Substitutions in a nanobody directed at a MaoC-like protein

The target is a MaoC-like domain-containing protein from the Terrabacteria group. The site spans several strands and their adjoining loops, a largely polar surface where glutamates and lysines lie among threonines and a few hydrophobic side chains.

Target sequence: MIRNMNIGDSRSYERTISKADVLAFGTLTKDMNKAHFDEAYTQTTIFKKPIIHGMLLGSLFSKVFGLDYPGEGTIYCSQSLKFLKPAYPDEPLTVKVTVKDIILDKNRVIFTTEIFNKQEELILTGEAMLMPRKES

Starting nanobody (VHH) sequence: QVQLVESGGALVQPGGSLRLSCAASGFTISDYRTSWYRQAPGKEREWVAAITSGEGITSYEDSVKGRFTISRDDARNTVYLQMNSLKPEDTAVYYCARVDFLRGIGKKYWGQGTQVTVSS

Predicted complex (target, then binder):
Amino acid sequence: MIRNMNIGDSRSYERTISKADVLAFGTLTKDMNKAHFDEAYTQTTIFKKPIIHGMLLGSLFSKVFGLDYPGEGTIYCSQSLKFLKPAYPDEPLTVKVTVKDIILDKNRVIFTTEIFNKQEELILTGEAMLMPRKES
Amino acid sequence: QVQLVESGGALVQPGGSLRLSCAASGFTISDYRTSWYRQAPGKEREWVAAITSGEGITSYEDSVKGRFTISRDDARNTVYLQMNSLKPEDTAVYYCARVDFLRGIGKKYWGQGTQVTVSS
């Protein structure tokens, strides 16, 4: 598993988060802040329209790590997030994870984790540490 | 050398159609995301449409959705933008770009652009 990984390897996919997804996330977490739902309110802010929860955006990396690369059995150890620009519902996002470092003797991989908006601008950046499933 | 050459821009009446071409050389077009941008006089360059690497999933700016179609011909190493129901506000120089998501930047390799003018 980790032996087949190389620094610079990456995975990416496109994801569109709907207004319904934002509502579901807000309902689940009880984060019903007007910044995410209220059109009139947000028009008075720098965002101009309701924005996606930053932590909902951050959650998008988990699918890649658990289902694709490194894949099943991977343990998600840590994640840093820096929110650079707002993201809006119903607009496509590009989610990208890239192997930054491999700590073979500890069975740890560090990924750069990034999200880009439809204009290909970086909106979220951070690092994740994963522990891939060990195999003989 | 990475190179993109746009063509097909013209003067057209409102309601008309055009097909823009973006011919790539120095790389395989399907290995990268390709985006169309446009720039009207006195305005910033704005994103119009994109097609992803590989499977070719398409996306569009709201104002062009349903009127514009991006497509890719891998055999010709070319991306197209079919523009239907053209409006005066579509007047701009249209650019295609190869997009590399490297080092936290969506780096773009631009073509030289092709002029589209929609006027009666």

Residues are numbered sequentially along each chain, without an antibody numbering scheme. The target's strands present E14, T94, K96, T98, E114 and F116, and its loops present E91, P92, K118, Q119, E120 and L122. All structures and binding effects here are computed, not measured. Each trial alters the best design so far, called the incumbent, and is judged against it.

1. The substitution modeled first is R33Y, in CDR1, and it appears to impair binding severely. In the starting design, R33 forms salt bridges with target E14 and E120, lies against E120 and hydrogen bonds to the backbone of target K118. The variant has no reliable pose, so any explanation is an inference, but a neutral tyrosine cannot replace the salt bridges.

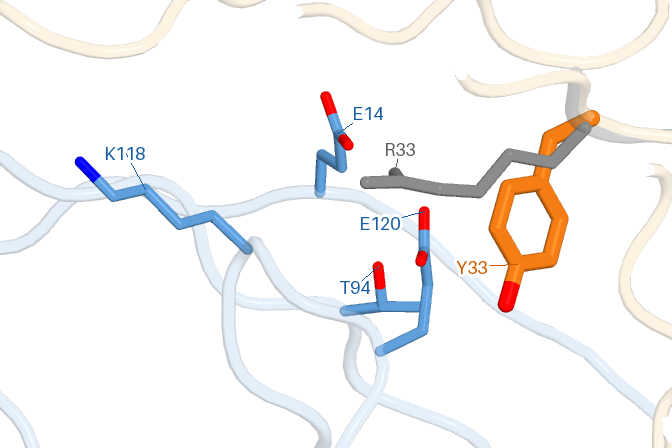
R33Y overlaid on the incumbent's pose, with the old side chain gray, the new one orange, and target E14, T94, K118 and E120 blue. Dashes in these pictures mark polar contacts in a single prediction; the text follows the consensus of the predictions, so the two can differ.

2. R33H is predicted to hurt binding greatly. Histidine can donate a hydrogen bond, but it is shorter than arginine and mostly uncharged at neutral pH. It probably cannot link the two target glutamates, and the variant's placement is uncertain.

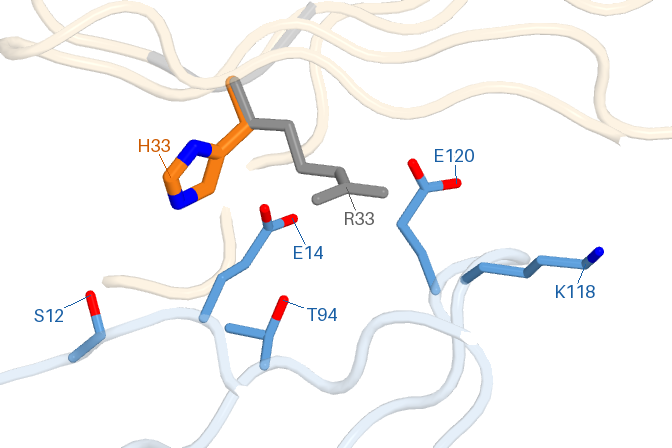
R33H overlaid near target E14, K118 and E120.

3. The binder with G104D, in CDR3, is expected to be weaker than the incumbent. G104 hydrogen bonds through its backbone to target E114. The new contacts cannot be assigned, but aspartate may restrict the loop's shape while bringing a negative charge toward that glutamate.

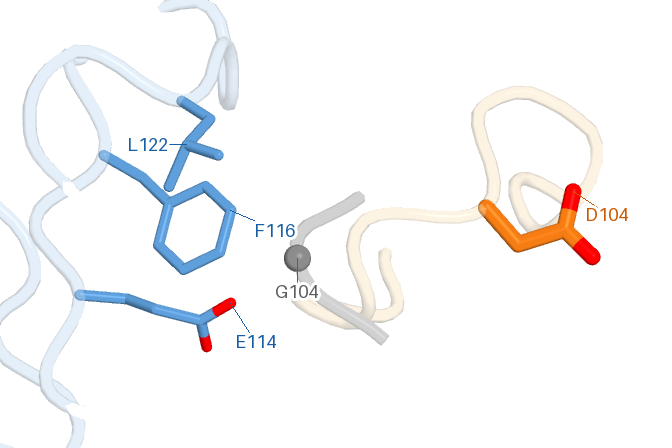
G104D overlaid near target E114, F116 and L122.

4. Modeled next is G104A, which appears to impair binding. No dependable pose emerges. Since alanine adds only a methyl group, charge cannot be the whole difficulty here; the bond to target E114 may need a backbone conformation that glycine adopts most easily.

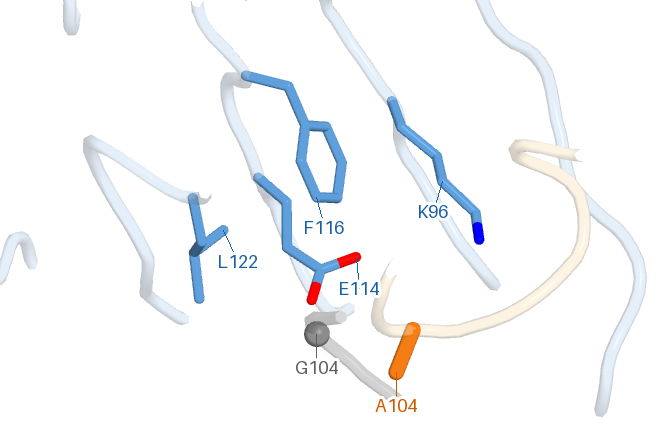
G104A beside target K96, E114, F116 and L122.

5. L102G, in CDR3, seems in the computation to hurt binding. The leucine only grazes target K96, and the variant cannot be placed with confidence, so contacts do not explain the loss. An extra glycine may make the loop too flexible.

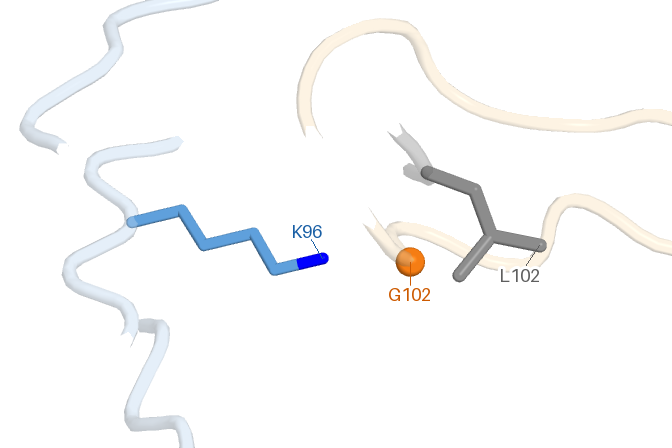
L102G beside target K96.

6. With G104I, the nanobody is a weaker predicted binder than the incumbent. Its pose is unresolved, but the branched isoleucine could hinder the backbone's approach to target E114. Acidic, small and bulky replacements all fall short, which suggests that this position is best without a side chain.

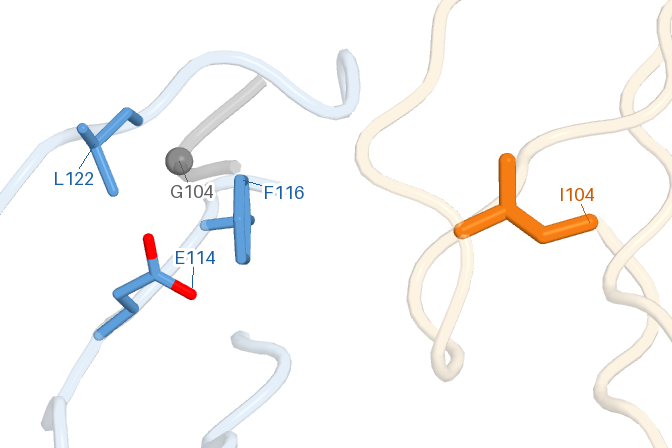
G104I overlaid near target E114, F116 and L122.

7. Here the modeled substitution is S35M, in CDR1, and it appears to weaken binding sharply. The small hydroxyl of S35 hydrogen bonds to target E120, which binder R33, Y37 and K108 also engage. Methionine lacks that donor and may crowd these neighbors, although there is no trustworthy pose to confirm it.

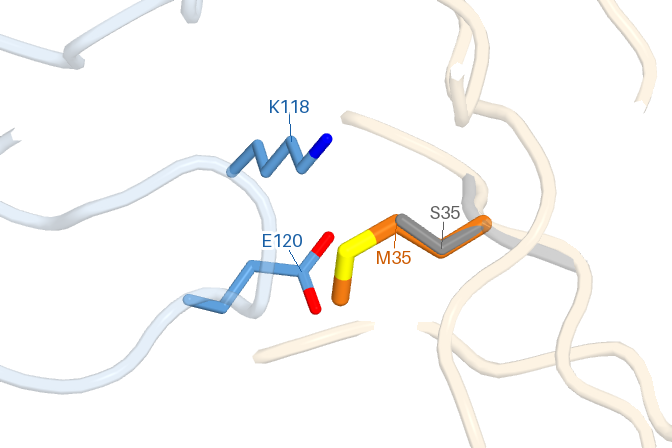
S35M overlaid near target K118 and E120.

8. S35D together with S59G, in CDR2, is predicted to hurt binding greatly. Aspartate would put a like charge where serine bonds to target E120, and glycine removes the side chain that rests on target P92. The complex is uncertain, and the loss cannot be assigned to either substitution alone.

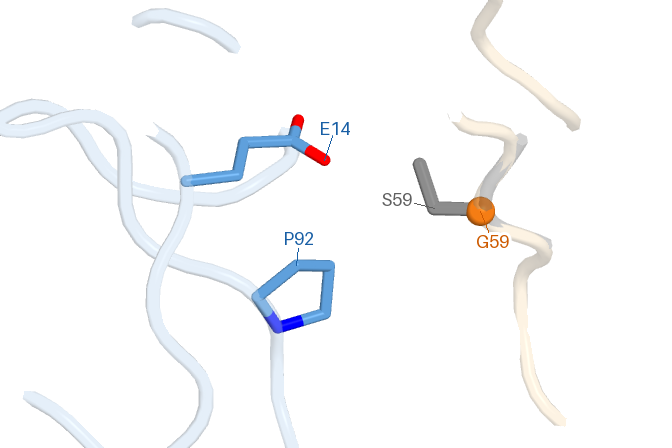
S59G overlaid near target E14 and P92.

9. The binder with I57A in CDR2 and V99R in CDR3 is computed to be far weaker than the incumbent. I57 has no consistent target contact in the incumbent, whereas V99 lies against target E120. Arginine might seem a natural partner for glutamate, but it may not fit the space a valine fills. With two substitutions and no reliable pose, the cause remains open.

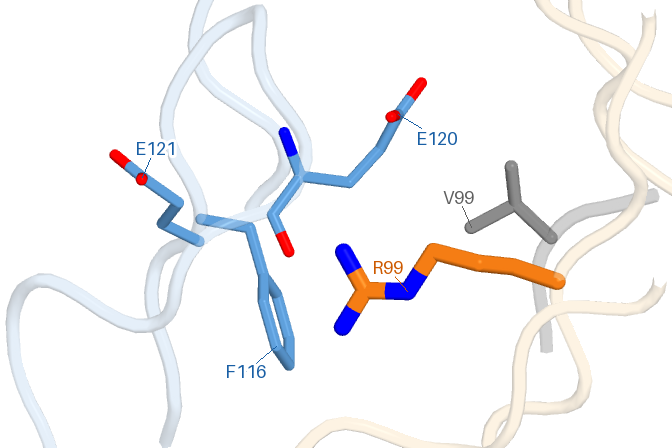
V99R overlaid near target F116, E120 and E121.

10. Modeling S35R indicates severely impaired binding. Serine's hydrogen bond to target E120 is traded for a possible salt bridge, yet no convincing complex results. As with methionine, size is the likely obstacle: a complementary charge helps only if there is room for it.

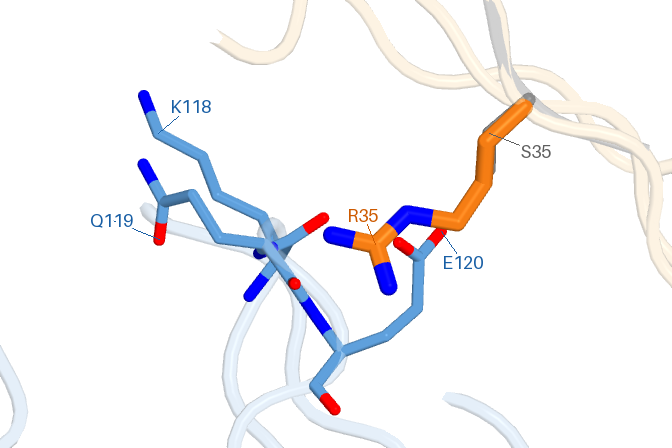
S35R overlaid near target K118, Q119 and E120.

11. R33L is expected to hurt binding greatly. Leucine might imitate the packing of arginine's hydrocarbon stem, but it offers no polar group to target E14, E120 or the K118 backbone. Its own contacts are undetermined.

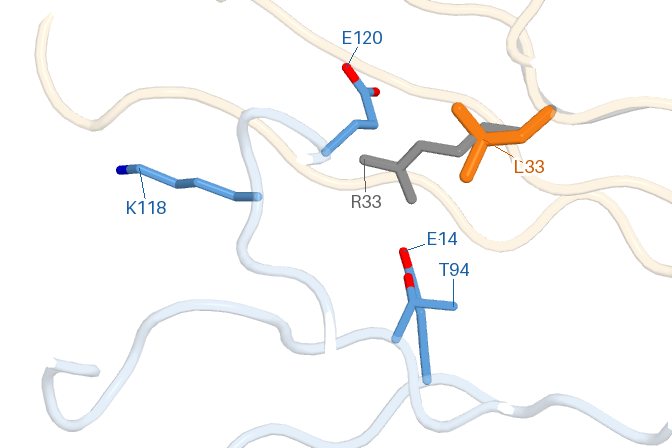
R33L overlaid near target E14, K118 and E120.

12. With R33T, predicted binding is far weaker than the incumbent's. Threonine is polar but uncharged, and probably too short to reach across target E14 and E120. Like the other replacements here it gives no secure pose, pointing to a need for arginine's length and charge. The starting design is still the incumbent.

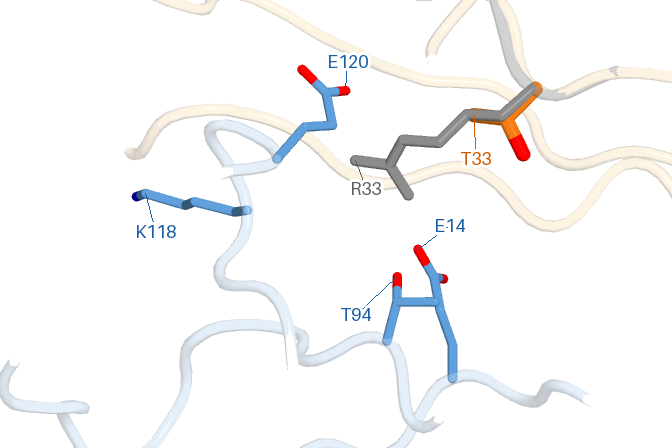
R33T overlaid near target E14, K118 and E120.

13. Modeled together, T52S in CDR2 and I105V in CDR3 appear to enhance binding. Each removes one carbon and preserves the local contact: S52 still rests on target E14, and V105 still just brushes target F116. Elsewhere, the backbone of binder Y60 gains a hydrogen bond to target K118. Binder Y37 loses its bond to the backbone of target Q119, binder E61 its salt bridge with target K118, and binder K108 its packing on target E120. This exchange does not clearly explain the gain or show which substitution supplies it. Both are carried forward in the new incumbent.

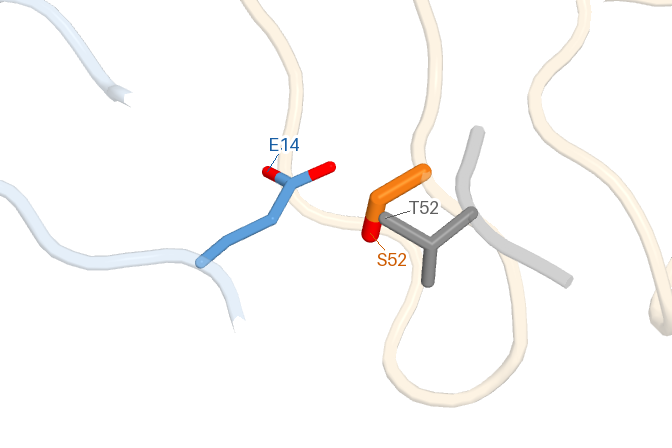
T52S beside target E14.

14. G106A, in CDR3, is predicted to help binding. The glycine makes only glancing contact with target F116 and E120, whereas alanine settles against E120, and binder K108 regains its packing on that residue. The methyl group probably fills a small gap and may steady the loop. The same exchange is unfavorable at binder position 104, so each glycine must be judged in its own setting. A106 joins the incumbent.

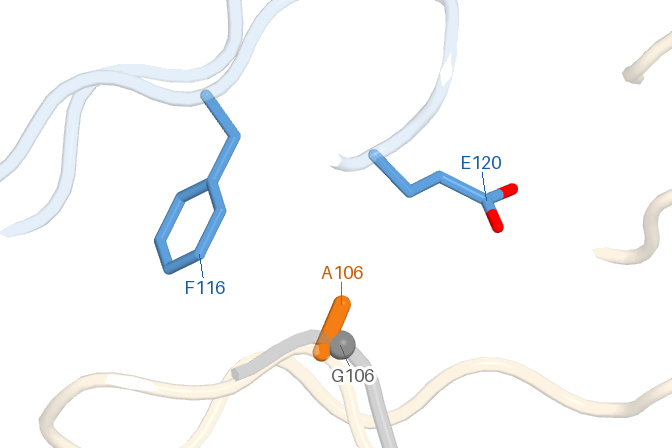
G106A beside target F116 and E120.

15. The binder with S35Y is expected to be far weaker than the incumbent. Tyrosine keeps a hydroxyl but holds it at the end of a large ring, probably well beyond the point from which serine bonds to target E120. The variant cannot be reliably positioned, and S35 stays.

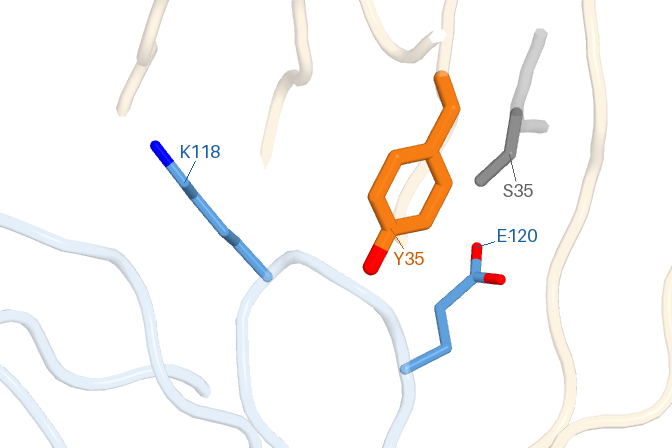
S35Y beside target K118 and E120.

16. The substitution modeled in this case is R103P, in CDR3, and it appears to enhance binding. Arginine lies against target T112, while proline meets target T98 instead. Its ring restricts the backbone and may hold the loop in a shape suited to the target's strands. The arginine forms no salt bridge with the target, so its charge is presumably easy to spare. P103 is carried forward.

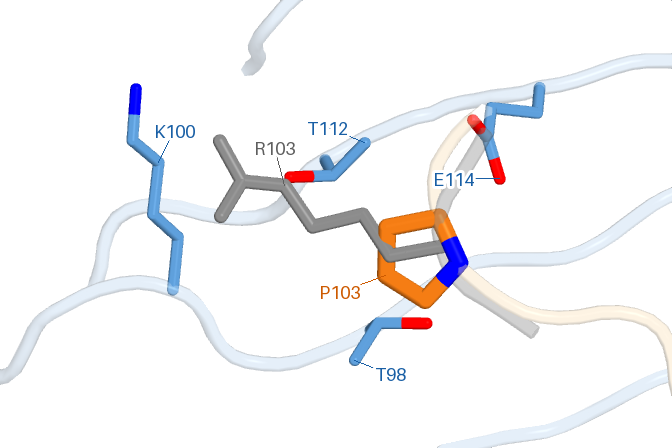
R103P beside target T98, K100, T112 and E114.

17. S52T, which restores the starting residue, is computed to be about neutral for binding. Either side chain rests on target E14, although with threonine binder R33 loses its salt bridge to that glutamate. The result hints that I105V matters more in trial 13, but the surrounding sequence has since changed. The incumbent keeps S52.

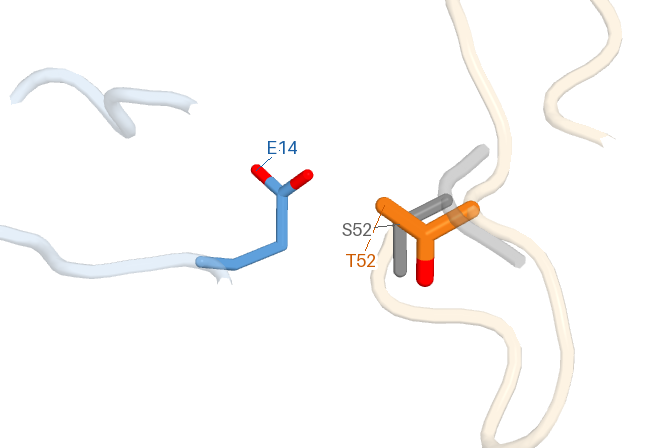
S52T beside target E14.

The best design overall is that of trial 16, carrying T52S, R103P, I105V and G106A. It is predicted to bind far better than the starting nanobody, and its interface is modeled with confidence.

Final sequence: QVQLVESGGALVQPGGSLRLSCAASGFTISDYRTSWYRQAPGKEREWVAAISSGEGITSYEDSVKGRFTISRDDARNTVYLQMNSLKPEDTAVYYCARVDFLPGVAKKYWGQGTQVTVSS

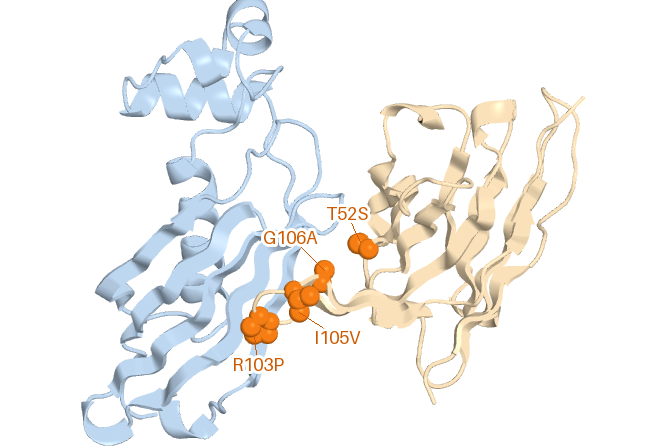
The final complex, with the target pale blue, the binder pale orange and the side chains that differ from the start as orange spheres.

The predictions favor a binder that surrounds target E120 with complementary groups: positive charges from R33 and K108, hydroxyls from S35 and Y37, and nonpolar packing from V99, F101 and A106. Binder R33 also reaches target E14, and it joins W47, S59, Y60 and D62 in holding target K118.

Along the target's strands, the favored CDR3 lays the aromatic F101 against target T94 and F116 and a proline at 103 against target T98. Backbone hydrogen bonds run from binder F101 to target K96 and from binder G104 to target E114. Alanine is preferred to glycine at binder position 106, while position 52 accepts serine or threonine.

The substitutions to avoid, on these predictions, are those that replace the binder's R33 with a neutral residue, enlarge S35, add a side chain to G104 or reduce L102 to glycine. Even beside the acidic center of this site, added positive charge appears to be no replacement for a close fit.